# A minibinder against a bacterial Hint domain, side chain by side chain

The starting design was an 88-residue helical minibinder lying across the strands and loops of a bacterial Hedgehog/Intein (Hint) domain-containing protein. All structures and binding changes described here were computed, not measured.

Target sequence: MATLLPRDSDNTPIPAVRLKSGGAHALTAGATSSRNATAFDDDTRIVSVCATAPVYIAFGDASVVATTADHYFPANLYYDFCIGGDRVAHYTHMAVLRVGSEDCAVYVSEKE

Starting binder: SSYERREVKNELLDKLDQMAEQDDLSPEEAYKIMLRRLKKIEHLMSYYDSQEARRELLYLINAMVHDPSFSAYDFLERMQAFVNYHFQ

A model of the two together, with the target as the first chain:
């Protein structure tokens, strides 16, 4: 074994996921809901999300819309979400809506 | 690791006590303060503990944003309970 995963303070291997080639999405969260133009791959189970300001997010299909009732995602958090798996609906899109009065960026990375 | 768990617990409880002295704590400010403290001490935590703390924080911030009956006081009480249970 040429490379081992790094270990946490309890000497347990830290799980790491791989970035999927072509799986990067850049979204603008504005006054109205927007979503990724290209659907997430059918086999993607995990996406990582980071936003430059607070946003509301919602996962769904190509028609998903984010509203102020959807999940609050704070600025400067890098967080993994499950979007598929056994016995769960697979999401192809993530919609975003700004919380504040200025547009911000949201970056989504498909993992493998 | 027992030593590290106690230090993490004390650091988080101390910050929560300081936050309890603030008037009108907003969800955004509560999140920023707690995330900053978590990042400061994450080298003392297992990956699992770090992820569980971030998950709980995000969950409680969403409660504060969306549930009109869930106050900043409730957020602090629930975070303190989480910290006491998880890092005992």
């Amino acid at each position: 074994m040429a490379t081992l995963l790094p270990r946490d303070s309890d000497n347990t291997p830290i799980p790491a996921v791989r970035l999927k080639s072509g799986g990067a999405h850049a979204l603008t969260a504005g006054a109205t809901s927007s979503r990724n133009a290209t659907a997430f791959d059918d086999d993607t189970r995990i996406v990582s999300v980071c936003a430059t300001a607070p946003v509301y997010i919602a996962f769904g299909d190509a028609s998903v819309v984010a509203t102020t009732a959807d999940h609050y995602f704070p600025a400067n958090l890098y967080y993994d979400f499950c979007i598929g798996g056994d016995r769960v609906a697979h999401y192809t899109h993530m919609a975003v809506l700004r919380v504040g009065s200025e547009d911000c960026a949201v970056y989504v990375s498909e993992k493998e | 690791s027992s030593y590290e768990r106690r230090e993490v617990k004390n650091e988080l409880l101390d910050k929560l006590d300081q936050m309890a002295e603030q008037d009108d704590l907003s969800p955004e400010e509560a999140y920023k303060i707690m995330l900053r403290r978590l990042k400061k001490i994450e080298h003392l935590m297992s990956y699992y503990d770090s992820q569980e703390a971030r998950r709980e924080l995000l969950y409680l911030i969403n409660a504060m944003v969306h549930d009109p009956s869930f106050s900043a006081y409730d957020f602090l009480e629930r975070m303190q309970a989480f910290v006491n249970y998880h890092f005992q």

Helix 3 supplied most of the interface. Binder L58 rested on target P74, L77 and Y79, while binder I61, N62 and V65 gathered around target Y72. Binder H66 reached target Y56, A69 and D70. From helix 2, E28 met target P54, and Y31 met target P74 and L77. The backbone of binder M45, S46 and Y47 hydrogen-bonded to a target loop at D8 and S9.

Each variant was compared with its parent, the best design up to that point.

## Helix 3 and the target's Y72 and D8 regions

The variant with N62R and Y85R was predicted to bind far more loosely than the parent. Binder N62 had lain against target Y72 and hydrogen-bonded to its backbone, whereas binder Y85 had no lasting contact. Arginine may be too long for that bond, but the variant could not be placed reliably. The parent stayed.

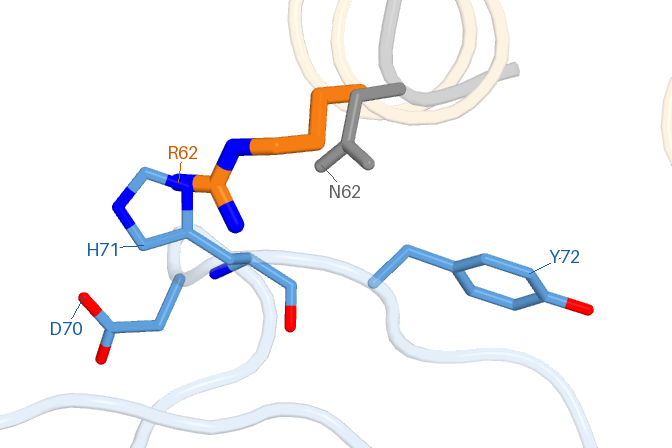
N62R overlaid on the parent's pose near target D70, H71 and Y72, with the old side chain gray, the new one orange and target residues blue. In every panel, a dashed line is a polar contact in that particular model; the description keeps to bonds found in a majority of the models.

Y47I with I61M had a strongly unfavorable computed effect on binding and was dropped. Binder Y47 had covered target I14 and P15, and binder I61 had leaned on target Y72. No dependable pose emerged. Both replacements were hydrophobic, which suggests that shape mattered too.

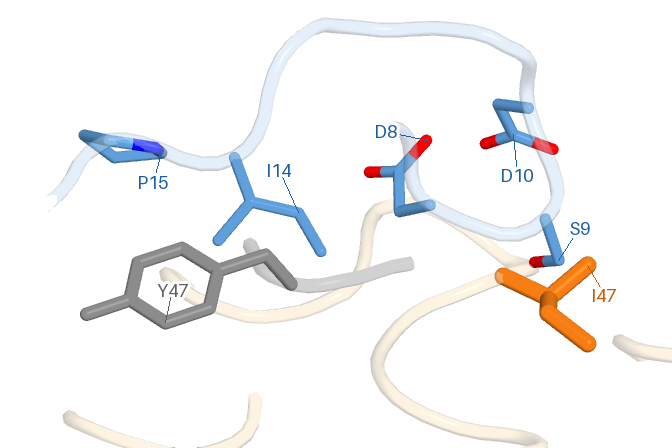
Y47I on the parent's pose, beside target D8, I14 and P15.

R54Y with I61Q was modelled as sharply affinity-reducing, so the parent stood. Binder R54 had only grazed target L77 and Y79. Glutamine at 61 would put a polar amide against the ring of target Y72, a plausible cost, though the new contacts were uncertain.

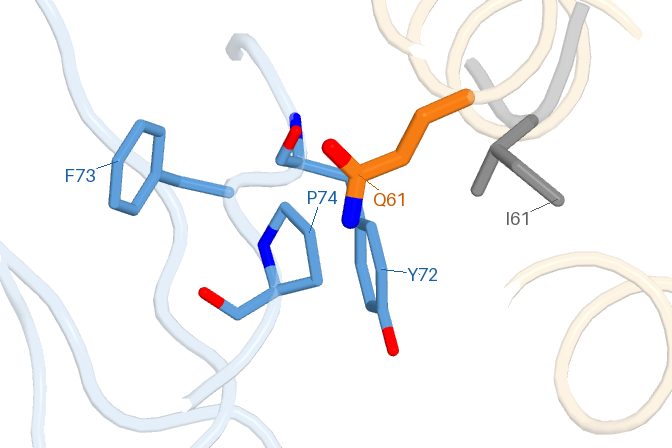
I61Q on the parent's pose, beside target Y72, F73 and P74.

Following Y47I, Y48N and R54A, the predicted complex was much less stable, with no clear geometry. Of these binder residues, only Y47 had been firmly engaged. Aromatic rings sit well on proline, and isoleucine may have covered target P15 poorly. None was kept.

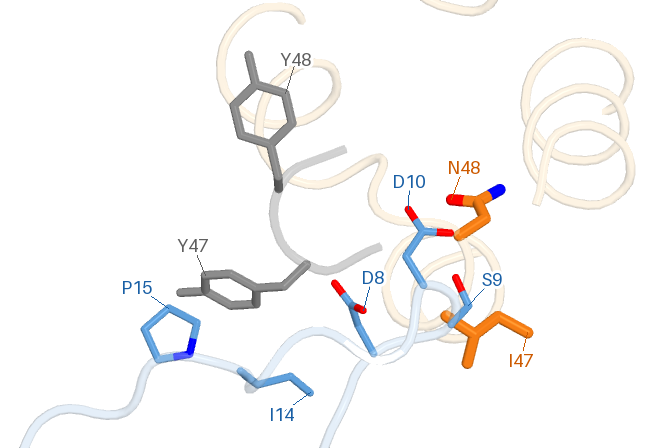
Y47I and Y48N on the parent's pose, near target D8, I14 and P15.

Y47H with H66F was expected to bind much more weakly and was set aside. Binder H66 had touched target Y56 and A69 and hydrogen-bonded to the backbone of target D70. Phenylalanine's side chain cannot make that bond, and histidine offered a smaller ring at 47, but no trustworthy pose showed the consequences.

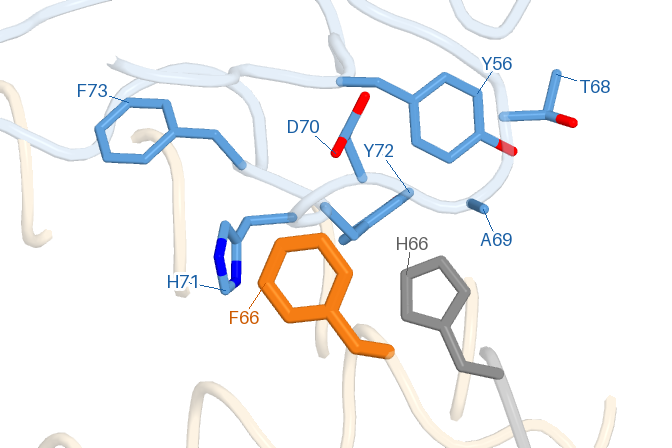
H66F on the parent's pose, near target Y56, A69 and D70.

## The flanking helices and the loop contact

For E28Y with S46K, the predicted effect was heavily unfavorable, and neither was retained. Binder E28 had rested on target P54, and binder S46 had held target S9 through its backbone. A bulky tyrosine might have crowded the proline, although the binder's placement was unresolved.

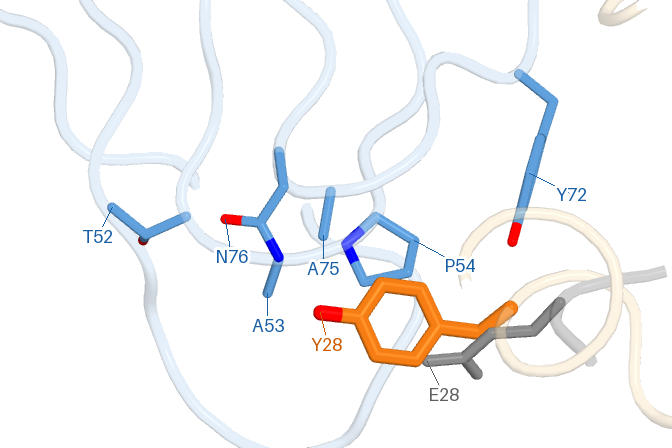
E28Y on the parent's pose, near target P54, Y72 and N76.

E4R with Y47I greatly reduced the computed affinity, leaving the parent in place and no credible new pose. Binder E4 had merely brushed target S9. Y47I had now fared badly with different partners, which pointed to the lost ring without isolating it.

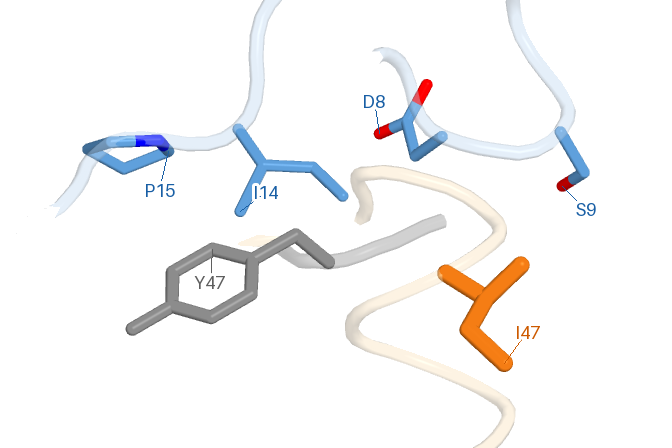
Y47I on the parent's pose, beside target D8, S9, I14 and P15.

With Y31F and R55D, the modelled complex was more stable, and this variant became the parent. Binder F31 kept the contacts with target P74 and L77, nonpolar partners with no need for a hydroxyl. Binder R55 had skimmed target Y79, whereas D55 hydrogen-bonded to it, as carboxylates readily do with tyrosine. Either mutation could have supplied the gain.

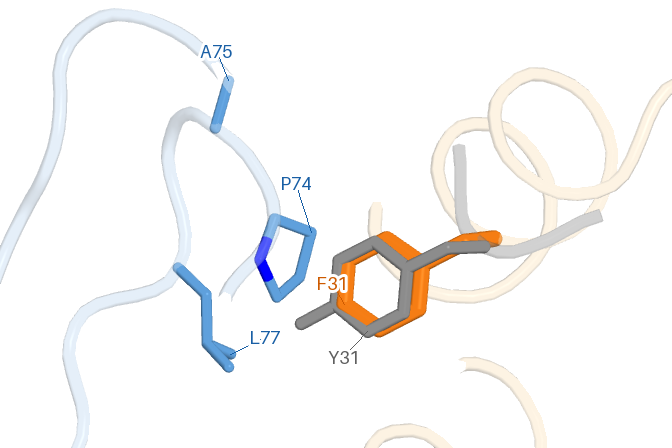
Y31F beside target P74, A75 and L77.

## Around target P74, L77 and Y79

D55W with N62V was predicted to be far looser than the parent and was discarded. It removed the side chains that hydrogen-bonded to target Y79 and the backbone of target Y72. Those losses offer a likely explanation, though no reliable pose was available.

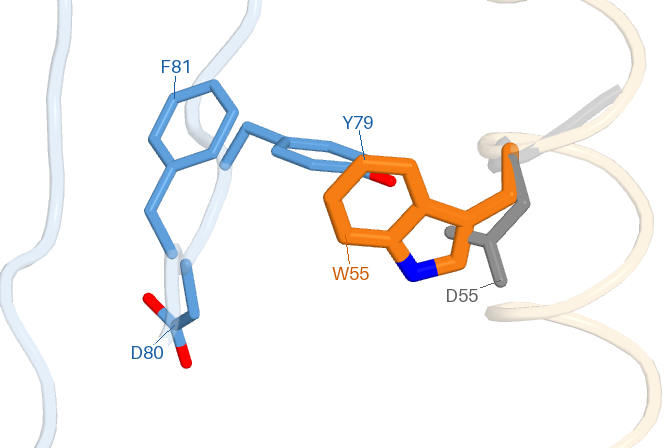
D55W on the parent's pose, near target Y79, D80 and F81.

F31I with K39I had essentially no computed effect on binding, so the parent remained. Binder residue 31 exchanged target P74 and L77 for Y72, while residue 39 still only brushed target N76. Binder L58 shifted from target P74 to F73, and binder R54 engaged target Y79 and the Y78 backbone. The gains may have offset the losses.

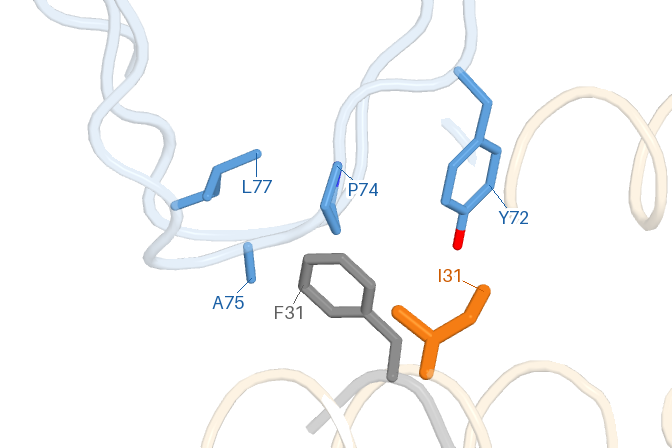
F31I among target Y72, P74 and L77.

E28L, L58I and H66K together were modelled as strongly affinity-reducing and went no further. Each altered a contact: 28 with target P54, 58 with target P74 and Y79, and 66 with target A69 and D70. Isoleucine branches nearer the backbone than leucine and may have fitted poorly, but the pose was too uncertain to tell.

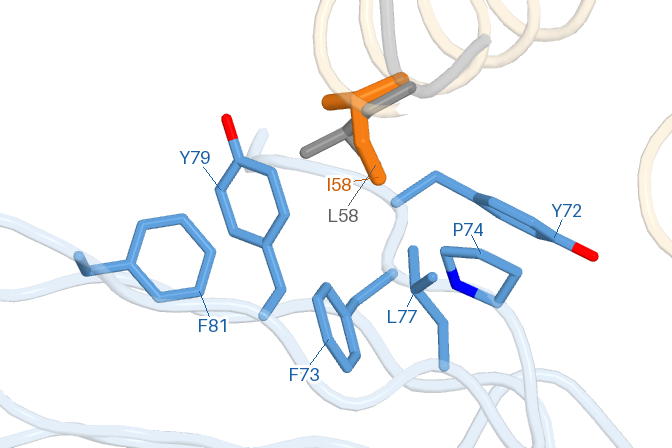
L58I near target P74, L77 and Y79.

After E4L, S50V and R54L, the predicted complex was more stable, and all three were carried forward. Binder positions 4 and 50 had no persistent contact before or after. Binder L54 only grazed target L77, and binder L35 loosened its contact there. Leucine may suit that nonpolar neighborhood better than arginine, but the contacts did not explain the gain.

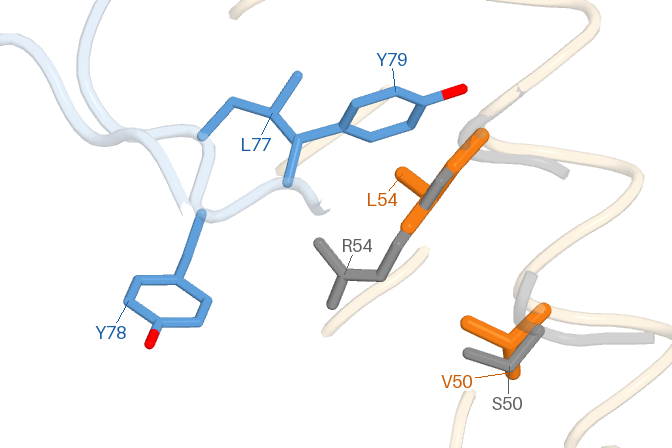
R54L and S50V, with target L77, Y78 and Y79.

L35F with I61L was expected to bind far less tightly and was rejected. Yet binder F35 settled against target L77 and Y79, and binder L61 added target P74 to its Y72 contact. Binder E28 also gained a hydrogen bond to target Y72. These added contacts gave no clear reason for the decline.

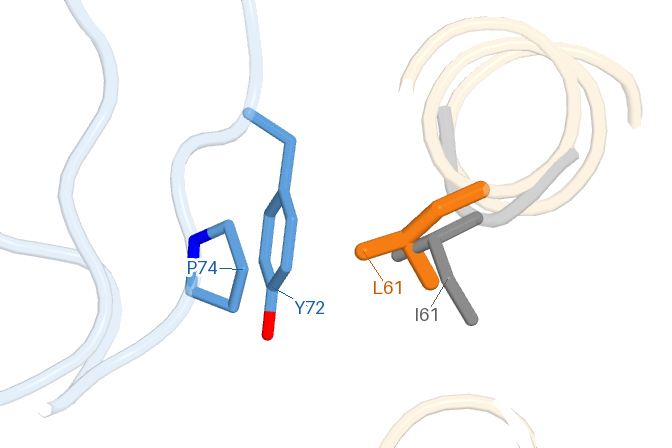
I61L beside target Y72 and P74.

The computed effect of L57M with D67N was favorable, making this the new parent. Neither binder position steadily touched the target in either form, although binder L54 now rested on target L77. A small adjustment of helix 3 is possible, but direct contacts offered no explanation.

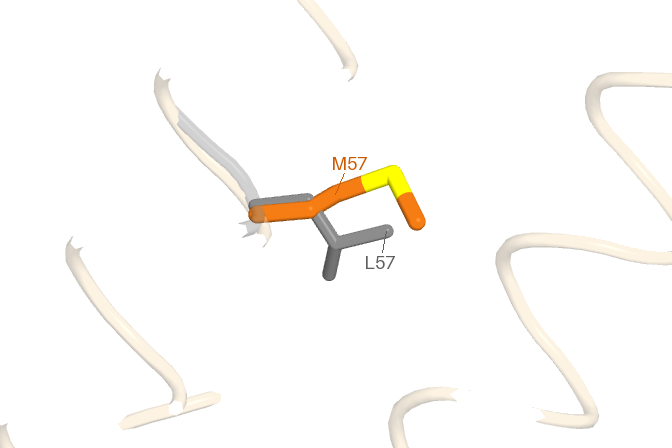
L57M, with no target residue close enough to draw.

L35W with L58V lowered the predicted affinity and was not kept. Binder W35 still met target L77, but the shorter V58 retained only target Y79, losing P74 and L77. Binder F31 also lost target L77, and contacts with target S9 and Y56 slipped. Valine probably lacked the reach to span this patch.

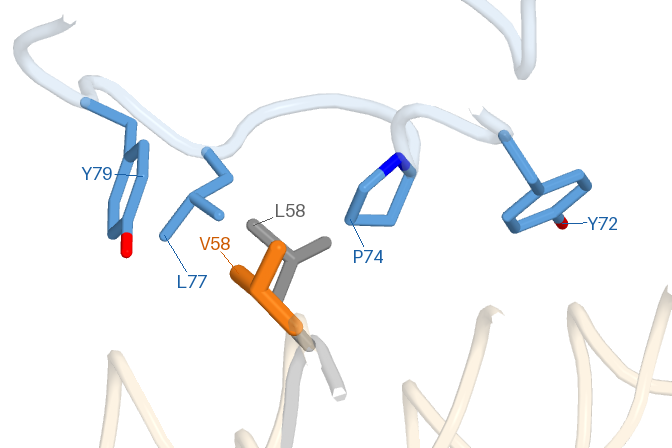
L58V near target Y72, P74, L77 and Y79.

## The edges of the interface

Following S46K and D55W, the modelled complex was less stable, so the parent stayed. Binder K46 preserved the existing loop contacts and added a salt bridge to target D10. However, binder W55 lost the hydrogen bond to target Y79, and binder L54 eased off target L77. Those losses may have outweighed the new charge pair.

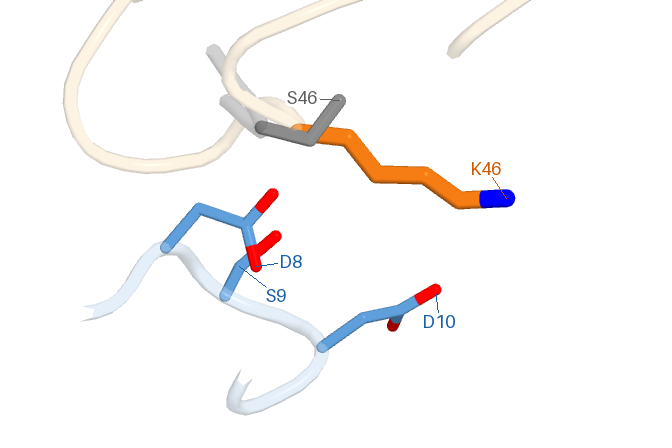
S46K beside target D8, S9 and D10.

E28V with L44F was predicted to bind much more loosely and was dropped. Binder V28 left target P54 and scarcely reached target Y72, while F44 lost the backbone hydrogen bond that L44 had made to target S9. Binder F31 lost target L77 as binder K39 bonded to the target N76 backbone, suggesting that helix 2 had shifted.

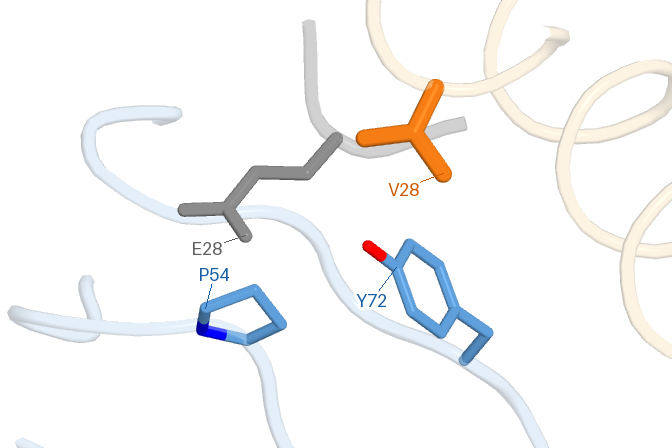
E28V near target P54 and Y72.

Y47N with H66K had an unfavorable computed effect and was not adopted. Binder N47 kept its backbone bond to target D8 and still touched target I14 and P15, but no longer nestled against D8. Binder K66 hydrogen-bonded to the backbone of target T68 and D70 while giving up target Y56 and A69. Polar bonds apparently did not replace the surfaces the rings had provided.

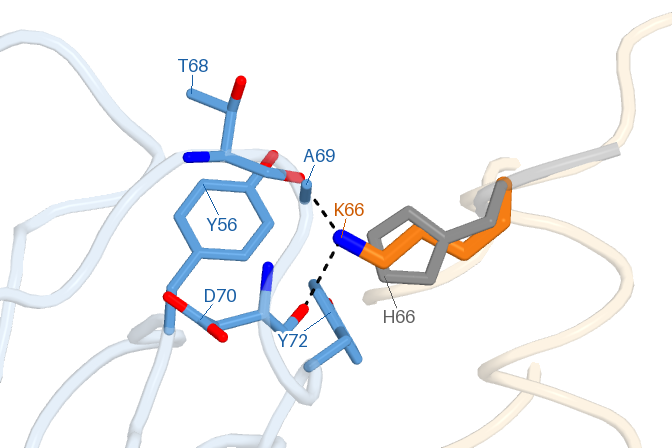
H66K among target Y56, T68, A69 and D70.

## What this target wants from a binder

The best design overall combined E4L, Y31F, S50V, R54L, R55D, L57M and D67N. It was predicted to bind far better than the start, with a confidently modelled interface.

Final binder: SSYLRREVKNELLDKLDQMAEQDDLSPEEAFKIMLRRLKKIEHLMSYYDVQEALDEMLYLINAMVHNPSFSAYDFLERMQAFVNYHFQ

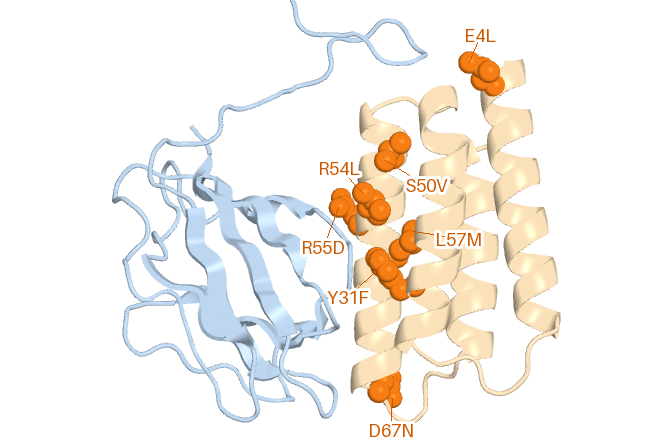
The final complex, with the target pale blue, the binder pale orange and side chains that differ from the start as orange spheres.

The predictions favored a fitted hydrophobic surface over target P74, L77 and Y79, with binder L58 spanning the patch and F31, L35 and L54 alongside. A short hydrogen-bond acceptor, binder D55, suited target Y79. Around target Y72, they favored keeping binder I61 and V65 as aliphatic partners and N62 as a small amide that bonds to the backbone. Binder H66 offered both a ring and a hydrogen bond, and binder E28 maintained contact with target P54. At the target's D8–P15 loop, the preferred arrangement used backbone bonds from binder residues 44 to 47, with tyrosine at 47.

The predictions disfavored variants that replaced binder E28, Y47, I61, N62 or H66, shortened or rebranched L58, or put bulky aromatics at 35, 44 or 55. Because mutations always came in groups, these preferences for individual positions remain inferences.